# Shaping a nanobody against a viral head-to-tail stopper

Our target is the head-to-tail stopper from Mementomorivirus, or possibly one domain of it.

Here is its sequence: MSAWSGTIAVEGRPTDDGRMLMPGRITWPDLPMPLREPDHGEEIGTVQTITREGDLLRATGTWNEAPEEIGLAINILGGESQFATDGAVMVVTGGRIAGVYTSENPAWPEARMDPTEPTT

And here is the 123-residue nanobody we start from: QVQLVESGGGLVQAGGSLRLSCAASGSIFSIYFMGWYRQAPGKERELVAAITRGGDTGYADSVKGRFTISRDNAKNTVYLQMNSLKPEDTAVYYCNFDPVNEYGEFDIGKHYWGKGTPVTVSS

Backbone model:
Amino acid sequence: MSAWSGTIAVEGRPTDDGRMLMPGRITWPDLPMPLREPDHGEEIGTVQTITREGDLLRATGTWNEAPEEIGLAINILGGESQFATDGAVMVVTGGRIAGVYTSENPAWPEARMDPTEPTT
Amino acid sequence: QVQLVESGGGLVQAGGSLRLSCAASGSIFSIYFMGWYRQAPGKERELVAAITRGGDTGYADSVKGRFTISRDNAKNTVYLQMNSLKPEDTAVYYCNFDPVNEYGEFDIGKHYWGKGTPVTVSS
């Protein structure tokens, strides 16, 4: 098994479609949880830690084989939203991470696995 | 797979009205968020109006009082009534849906966009 680390979400900054995760309001279950391919795809590894580092939700885990896509995304159970008064931004005011996925179209440019060193 | 089809755009004189529709089809259990966006040439796409599953609505300041968003949950369709149109409303209008899956989950990083419907408002 190989280790991975990366960013799974960014709080406090809108996505390209005008949604923002309210800082400090997203929660997650007891870990570990599966790392999956998109669309309820195959479990390819685990998510072992999630930590909040500034605006970033950072994660670590393992996988059996590095996926083709290095972008990362989350899905959320139970989210609520309200429209911000100062612009066209929908704020997600809460929710629980239900899954972590690889993605070819992550919502933020930071939402990706960290680069690995070249193989020797 | 979800497919989105926008309709109702066209050419209209300033002060006129248009009604846009966006119908979603495919494997959709429910819809969490529905939004209308627009993009004028040389500008970034901006959110114009949005409606939540609970029926709460929001509007960009530039369209408040002139545009009304609504939805028909039975048809998975969202509408944008655009009144008192101005030349600065000229853009391609897109809809976007965030589907909720059978587990009650929605993806933050996955969006379903339509092809867009052009709106031109002449003076």
């Amino acid at each position: 098994m190989s280790a991975w680390s990366g960013t799974i979400a960014v709080e406090g900054r809108p996505t390209d479609d005008g949604r923002m995760l309210m800082p400090g309001r997203i929660t997650w279950p007891d870990l570990p949880m599966p790392l999956r391919e998109p669309d309820h795809g195959e479990e390819i590894g685990t998510v072992q830690t999630i930590t909040r580092e500034g605006d970033l939700l950072r994660a670590t885990g393992t996988w059996n084989e590095a996926p083709e896509e290095i972008g990362l995304a989350i899905n959320i159970l139970g989210g609520e939203s309200q429209f911000a008064t100062d612009g066209a931004v929908m704020v997600v005011t809460g929710g629980r991470i239900a899954g972590v996925y690889t993605s070819e179209n992550p919502a933020w440019p930071e939402a990706r696995m960290d680069p690995t060193e070249p193989t020797t | 797979q979800v497919q989105l089809v926008e309709s109702g755009g066209g050419l209209v004189q300033a002060g006129g009205s248009l009604r846009l529709s966006c119908a979603a089809s495919g494997s959709i259990f429910s819809i969490y968020f529905m939004g209308w966006y627009r993009q004028a040439p040389g500008k970034e796409r901006e959110l114009v109006a949005a409606i939540t599953r609970g029926g709460d609505t929001g509007y960009a300041d530039s369209v408040k009082g002139r545009f009304t968003i609504s939805r028909d949950n039975a048809k998975n369709t969202v509408y944008l009534q655009m009144n008192s149109l101005k030349p600065e409303d000229t853009a391609v209008y897109y809809c976007n849906f965030d589907p909720v899956n059978e587990y009650g989950e929605f993806d933050i990083g996955k969006h379903y966009w339509g092809k867009g419907t052009p709106v031109t408002v002449s003076s």

Numbering runs sequentially along each chain, without any antibody scheme. The target's site includes strands carrying Arg19, Ala73 to Leu77, Ser81, Met90, Val92 and Tyr101, and loops carrying Asp17, Asp39, His40, Phe83 and Trp108.

Every structure and binding outcome we discuss is computed rather than measured. We compare each design with the best so far, which we call the reference.

## G109D

After G109D, the binder is predicted to bind tighter. The glycine, in CDR3, only grazes the target. Aspartate rests against the target's Ala73, Tyr101 and Pro106 and hydrogen-bonds to Tyr101 and Ser103. A carboxylate suits those hydroxyls, which plausibly outweighs some lost packing on target Leu21 and Ile76. This becomes the reference.

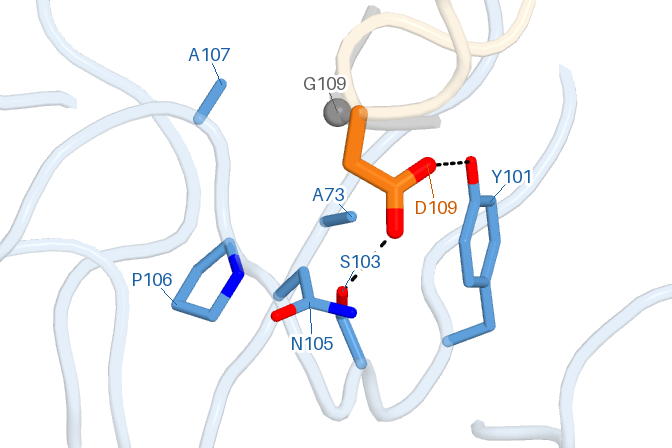
Here is G109D, with the old residue in gray, the new in orange, and target residues including Ala73, Tyr101 and Ser103 in blue. The close-ups each come from a single predicted structure, whose polar contacts are dashed; some don't hold up in repeat predictions, and the text doesn't count them.

## Y32R + F97Q

For binding to the target, Y32R + F97Q is predicted to be neutral. In CDR1, arginine hydrogen-bonds to target Ser81, where tyrosine leans against it. In CDR3, glutamine gives up a faint contact with target Arg19. That arginine also loses hydrogen bonds to binder Tyr37 and Asn96 but gains one to the backbone of binder Ile108. These trades may cancel, and we keep neither substitution.

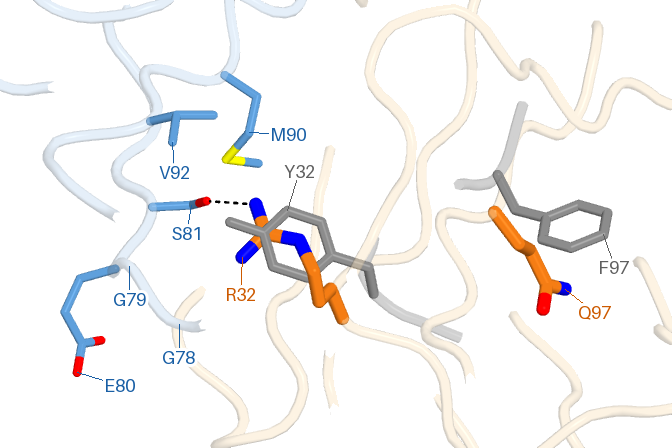
We see Y32R + F97Q with target Gly79, Ser81, Met90 and Val92.

## T52N + Y103F

We try T52N + Y103F, and modelled binding rises. In CDR2, threonine hardly reaches target Ser81, whereas asparagine hydrogen-bonds to it and lies against target Phe83. In CDR3, either ring at position 103 sits on target His40. Binder Tyr32 and Arg53 also gain hydrogen bonds to the target backbone. The contacts point toward Asn52, though this design cannot separate the substitutions. Both go forward.

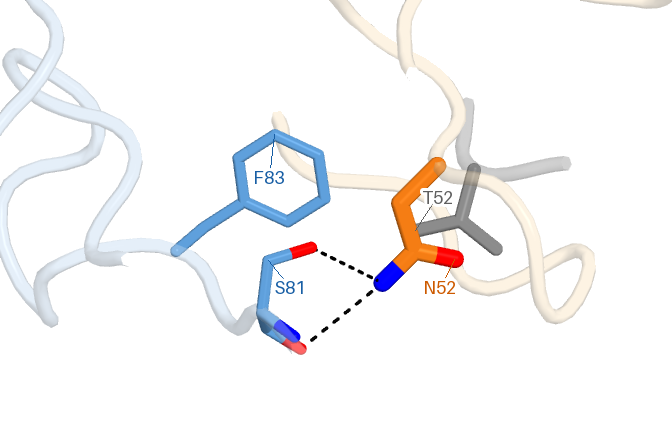
T52N is shown beside target Ser81 and Phe83.

## F106W

F106W makes predicted binding stronger. This CDR3 position keeps its backbone hydrogen bond to target Ile76 and its packing against Ile76 and Val92. The larger ring trades target Gly79 for Arg19, and an indole's broad face may make a good partner for arginine. Trp106 joins the reference.

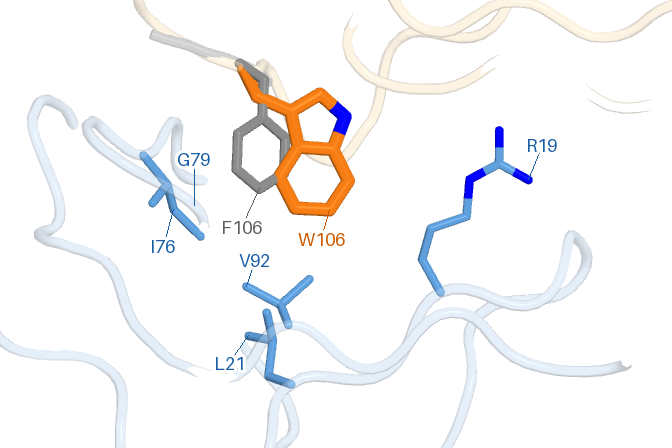
F106W appears among target Arg19, Ile76, Gly79 and Val92.

## Y32S + I51S + R53K + Y59V

For Y32S + I51S + R53K + Y59V, the computed call is far worse. Serine at CDR1 position 32 loses tyrosine's hydrogen bond to the target's Gly79 backbone and its packing against Gly79 and Met90. In CDR2, Lys53 loses arginine's bond to the target's Gly78 backbone, Ser51 gives up a glancing contact with target Phe83, and position 59 stays out of contact. Losing this patch probably matters, but we cannot blame any single substitution. The reference stands.

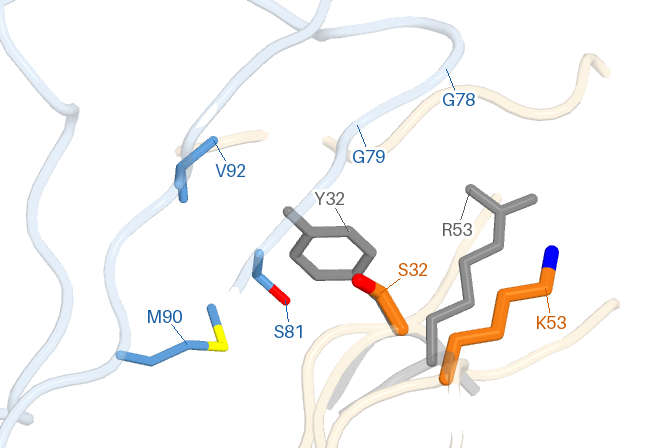
This view shows Y32S + R53K with target Gly78, Gly79 and Met90.

## N52S + N96G

After N52S + N96G, the binder is predicted to bind more loosely. Binder Asn52 hydrogen-bonds to the backbone and side chain of target Ser81 and touches Phe83, while the shorter serine holds none of this. In CDR3, glycine removes Asn96's hydrogen bond to target Arg19. Either loss could be responsible, and we keep both asparagines.

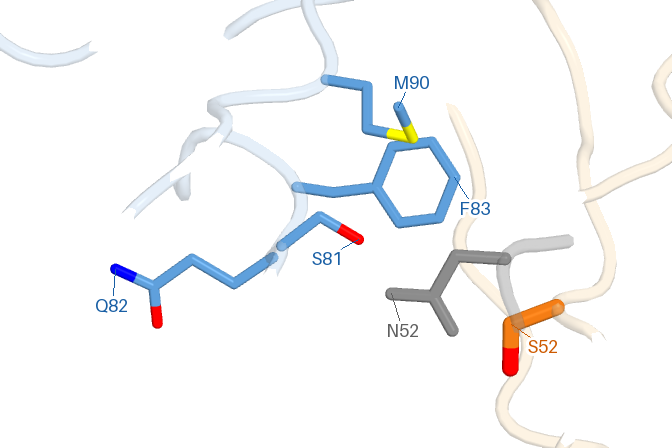
N52S is drawn with target Ser81, Gln82 and Phe83.

## D107R

For binding, D107R is predicted to be detrimental. On charge alone you might expect a gain, since this CDR3 aspartate sits near target Asp39 and arginine turns that repulsion into a salt bridge. But the hydrogen bond to target Asn75 and packing against Tyr101 disappear. Nearby, binder Asp109 loses its hydrogen bond to that same tyrosine. The disturbance seems to cost more than the bridge earns, so the reference stays.

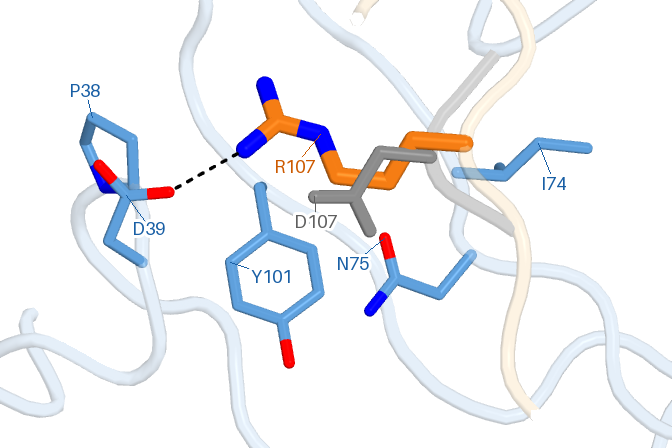
Here D107R lies among target Asp39, Asn75 and Tyr101.

## N52H

We try N52H, and modelled binding drops. Histidine still touches target Ser81, but without asparagine's hydrogen bonds or its contact with target Phe83. Taken with the serine design, this suggests that the CDR2 position needs the amide's particular reach and geometry. Asn52 remains.

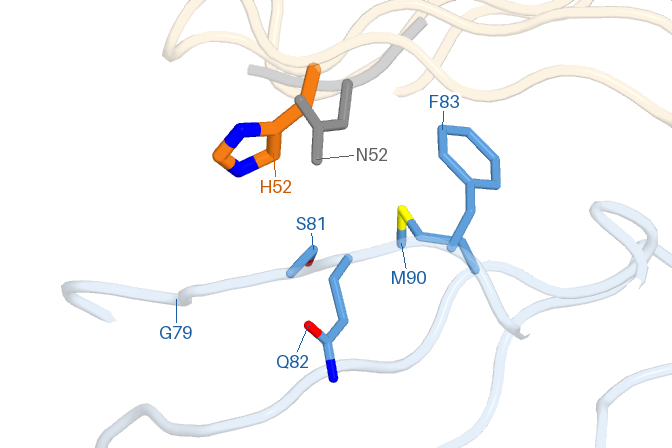
N52H is shown with target Gly79, Ser81 and Phe83.

## Y59V

Y59V makes predicted binding essentially no different. This CDR2 tyrosine has no lasting contact with the target, and valine merely brushes target Asp86 and Gly87. There seems little to gain or lose, and the reference is unchanged.

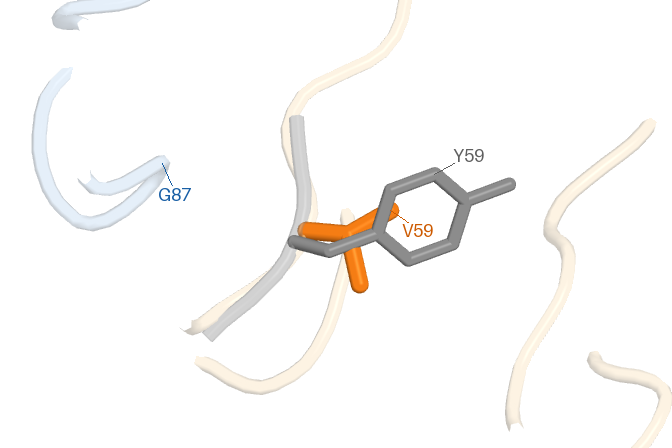
Y59V appears with target Gly87.

## D109Y

For D109Y, the computed call is far worse. Tyrosine gives up the aspartate's hydrogen bonds to target Tyr101 and Ser103 and only skims Asn105 and Ala107. Its CDR3 neighbours, Asp107 and Ile108, lose packing too. With both glycine and tyrosine faring worse, a compact hydrogen-bond acceptor looks like the fit here. We keep Asp109.

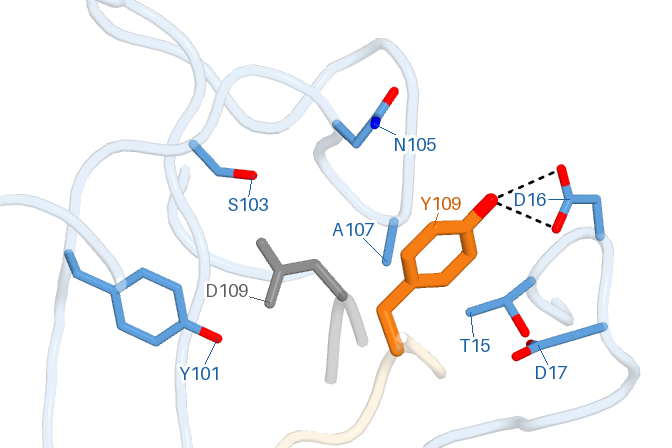
We see D109Y with target Tyr101, Ser103, Asn105 and Ala107.

## I108F

After I108F, the binder is expected to hold on more loosely. This CDR3 isoleucine nestles among target Leu21, Ala73, Ile74, Ala107 and Trp108. Phenylalanine keeps the backbone bond to Ile74 but shifts its packing toward target Thr15, Arg19 and Val92. Arg19 now bonds to this residue's backbone and lets go of binder Tyr37 and Asn96. Perhaps the ring's bulk upsets that polar network. Ile108 stays.

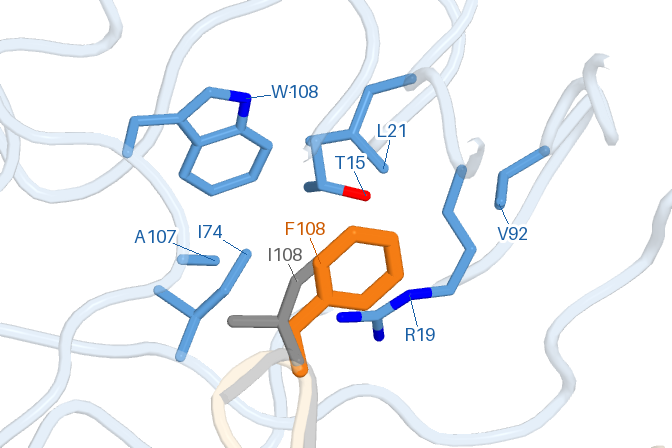
I108F is drawn among target Arg19, Leu21, Ile74 and Trp108.

## T57Y

For binding, T57Y is computed to be neutral. Threonine and tyrosine at this CDR2 position both just graze target Phe83, so the ring apparently adds nothing useful. We leave it behind.

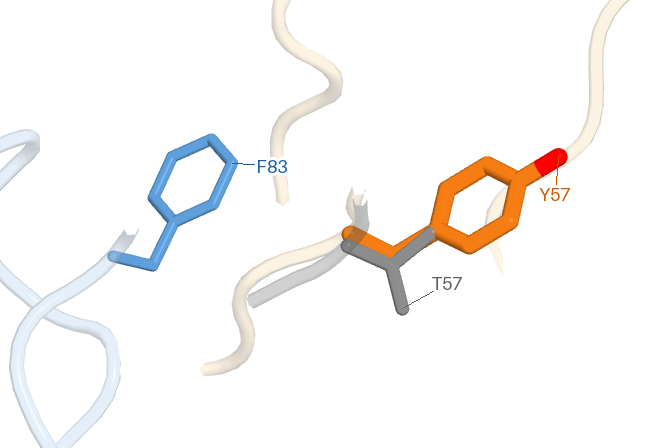
T57Y is shown beside target Phe83.

## A50I

We try A50I, and modelled binding falls. This CDR2 alanine already meets target Phe83. Isoleucine reaches target Met90 as well, but binder Phe33 and Asn52 lose contact with Phe83, and binder Tyr32 loses Met90. The larger side chain may crowd its neighbours, so we keep alanine.

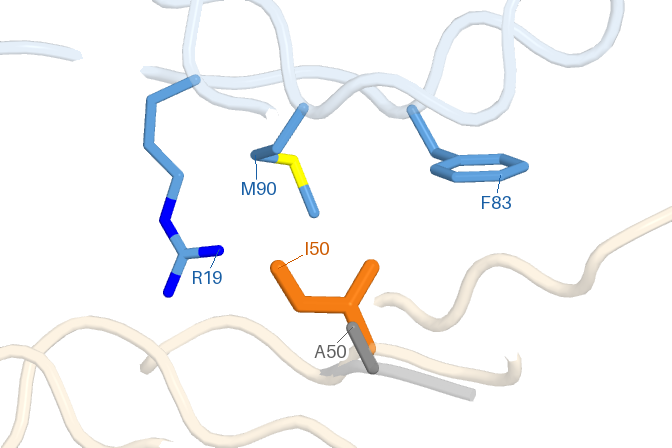
A50I appears with target Arg19, Phe83 and Met90.

## F33L

F33L makes predicted binding weaker. The CDR1 phenylalanine spans target Arg19, Phe83 and Met90. Leucine misses Phe83, and binder Asp56 loses that contact too. A flat aromatic ring probably covers this surface better than a branched chain. Phe33 remains.

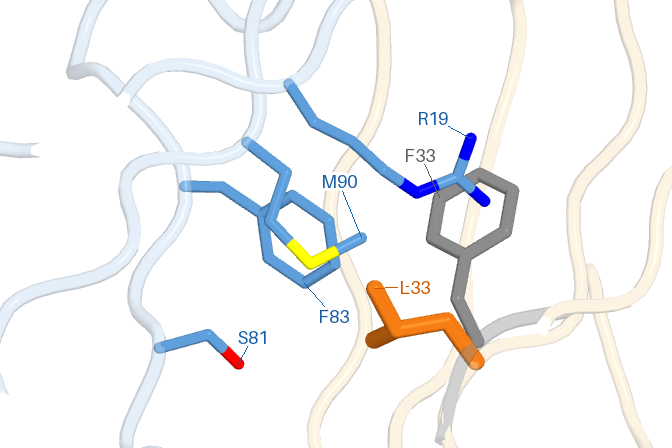
Here is F33L with target Arg19, Phe83 and Met90.

## Y32F + G58Y + Y59V + D107R

For Y32F + G58Y + Y59V + D107R, the computed call is better. In CDR1, Phe32 gives up the hydrogen bond to target Gly79 but extends its packing to target Val92. In CDR2, Tyr58 lies against target Phe83 and Ala88, where glycine scarcely reaches Phe83, and Val59 makes no stable contact. In CDR3, Arg107 again trades the bond to target Asn75 for a salt bridge with Asp39, but now also hydrogen-bonds to target Tyr101.

Remember that D107R alone is predicted to hurt, and Y59V alone to change little. The gain may come from the new rings, or from arginine behaving differently in their company. All four go forward.

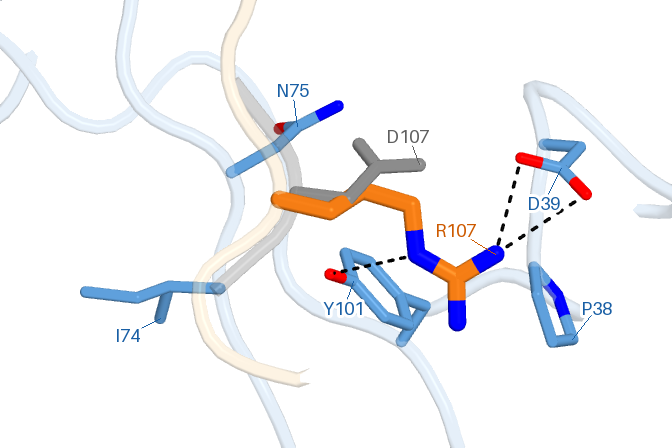
This view shows D107R with target Asp39, Asn75 and Tyr101.

## What this target wants

That design is our best overall, predicted to bind far better than the start. It carries Y32F + T52N + G58Y + Y59V + Y103F + F106W + D107R + G109D.

Its sequence is: QVQLVESGGGLVQAGGSLRLSCAASGSIFSIFFMGWYRQAPGKERELVAAINRGGDTYVADSVKGRFTISRDNAKNTVYLQMNSLKPEDTAVYYCNFDPVNEFGEWRIDKHYWGKGTPVTVSS

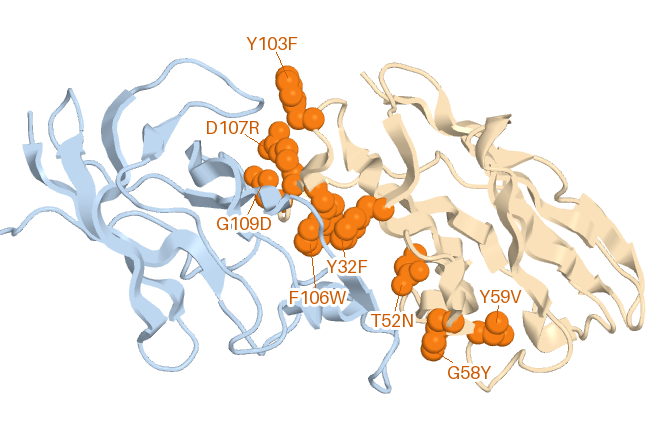
The whole final complex shows the target in pale blue and the binder in pale orange, with side chains that differ from the start as orange spheres.

The predictions favor a CDR3 whose backbone pairs with the target strand at Ile74 and Ile76. Along that binder loop, they favor tryptophan at 106, isoleucine at 108, and aspartate at 109 facing target Tyr101 and Ser103. Binder Asn96 and Asp98 supply polar partners for target Arg19.

Around target Ser81, Phe83 and Met90, they favor a binder with an aromatic ring at 33, a small residue at 50 and asparagine at 52. Phe32, Tyr58, Phe103 and Arg107 have support only in combination, while positions 57 and 59 tolerate the substitutions tried.

So the predictions advise against adding bulk at binder positions 50, 108 and 109, against stripping the contacts of 32 and 53 together, and against gaining a salt bridge at the expense of the hydrogen bonds around it.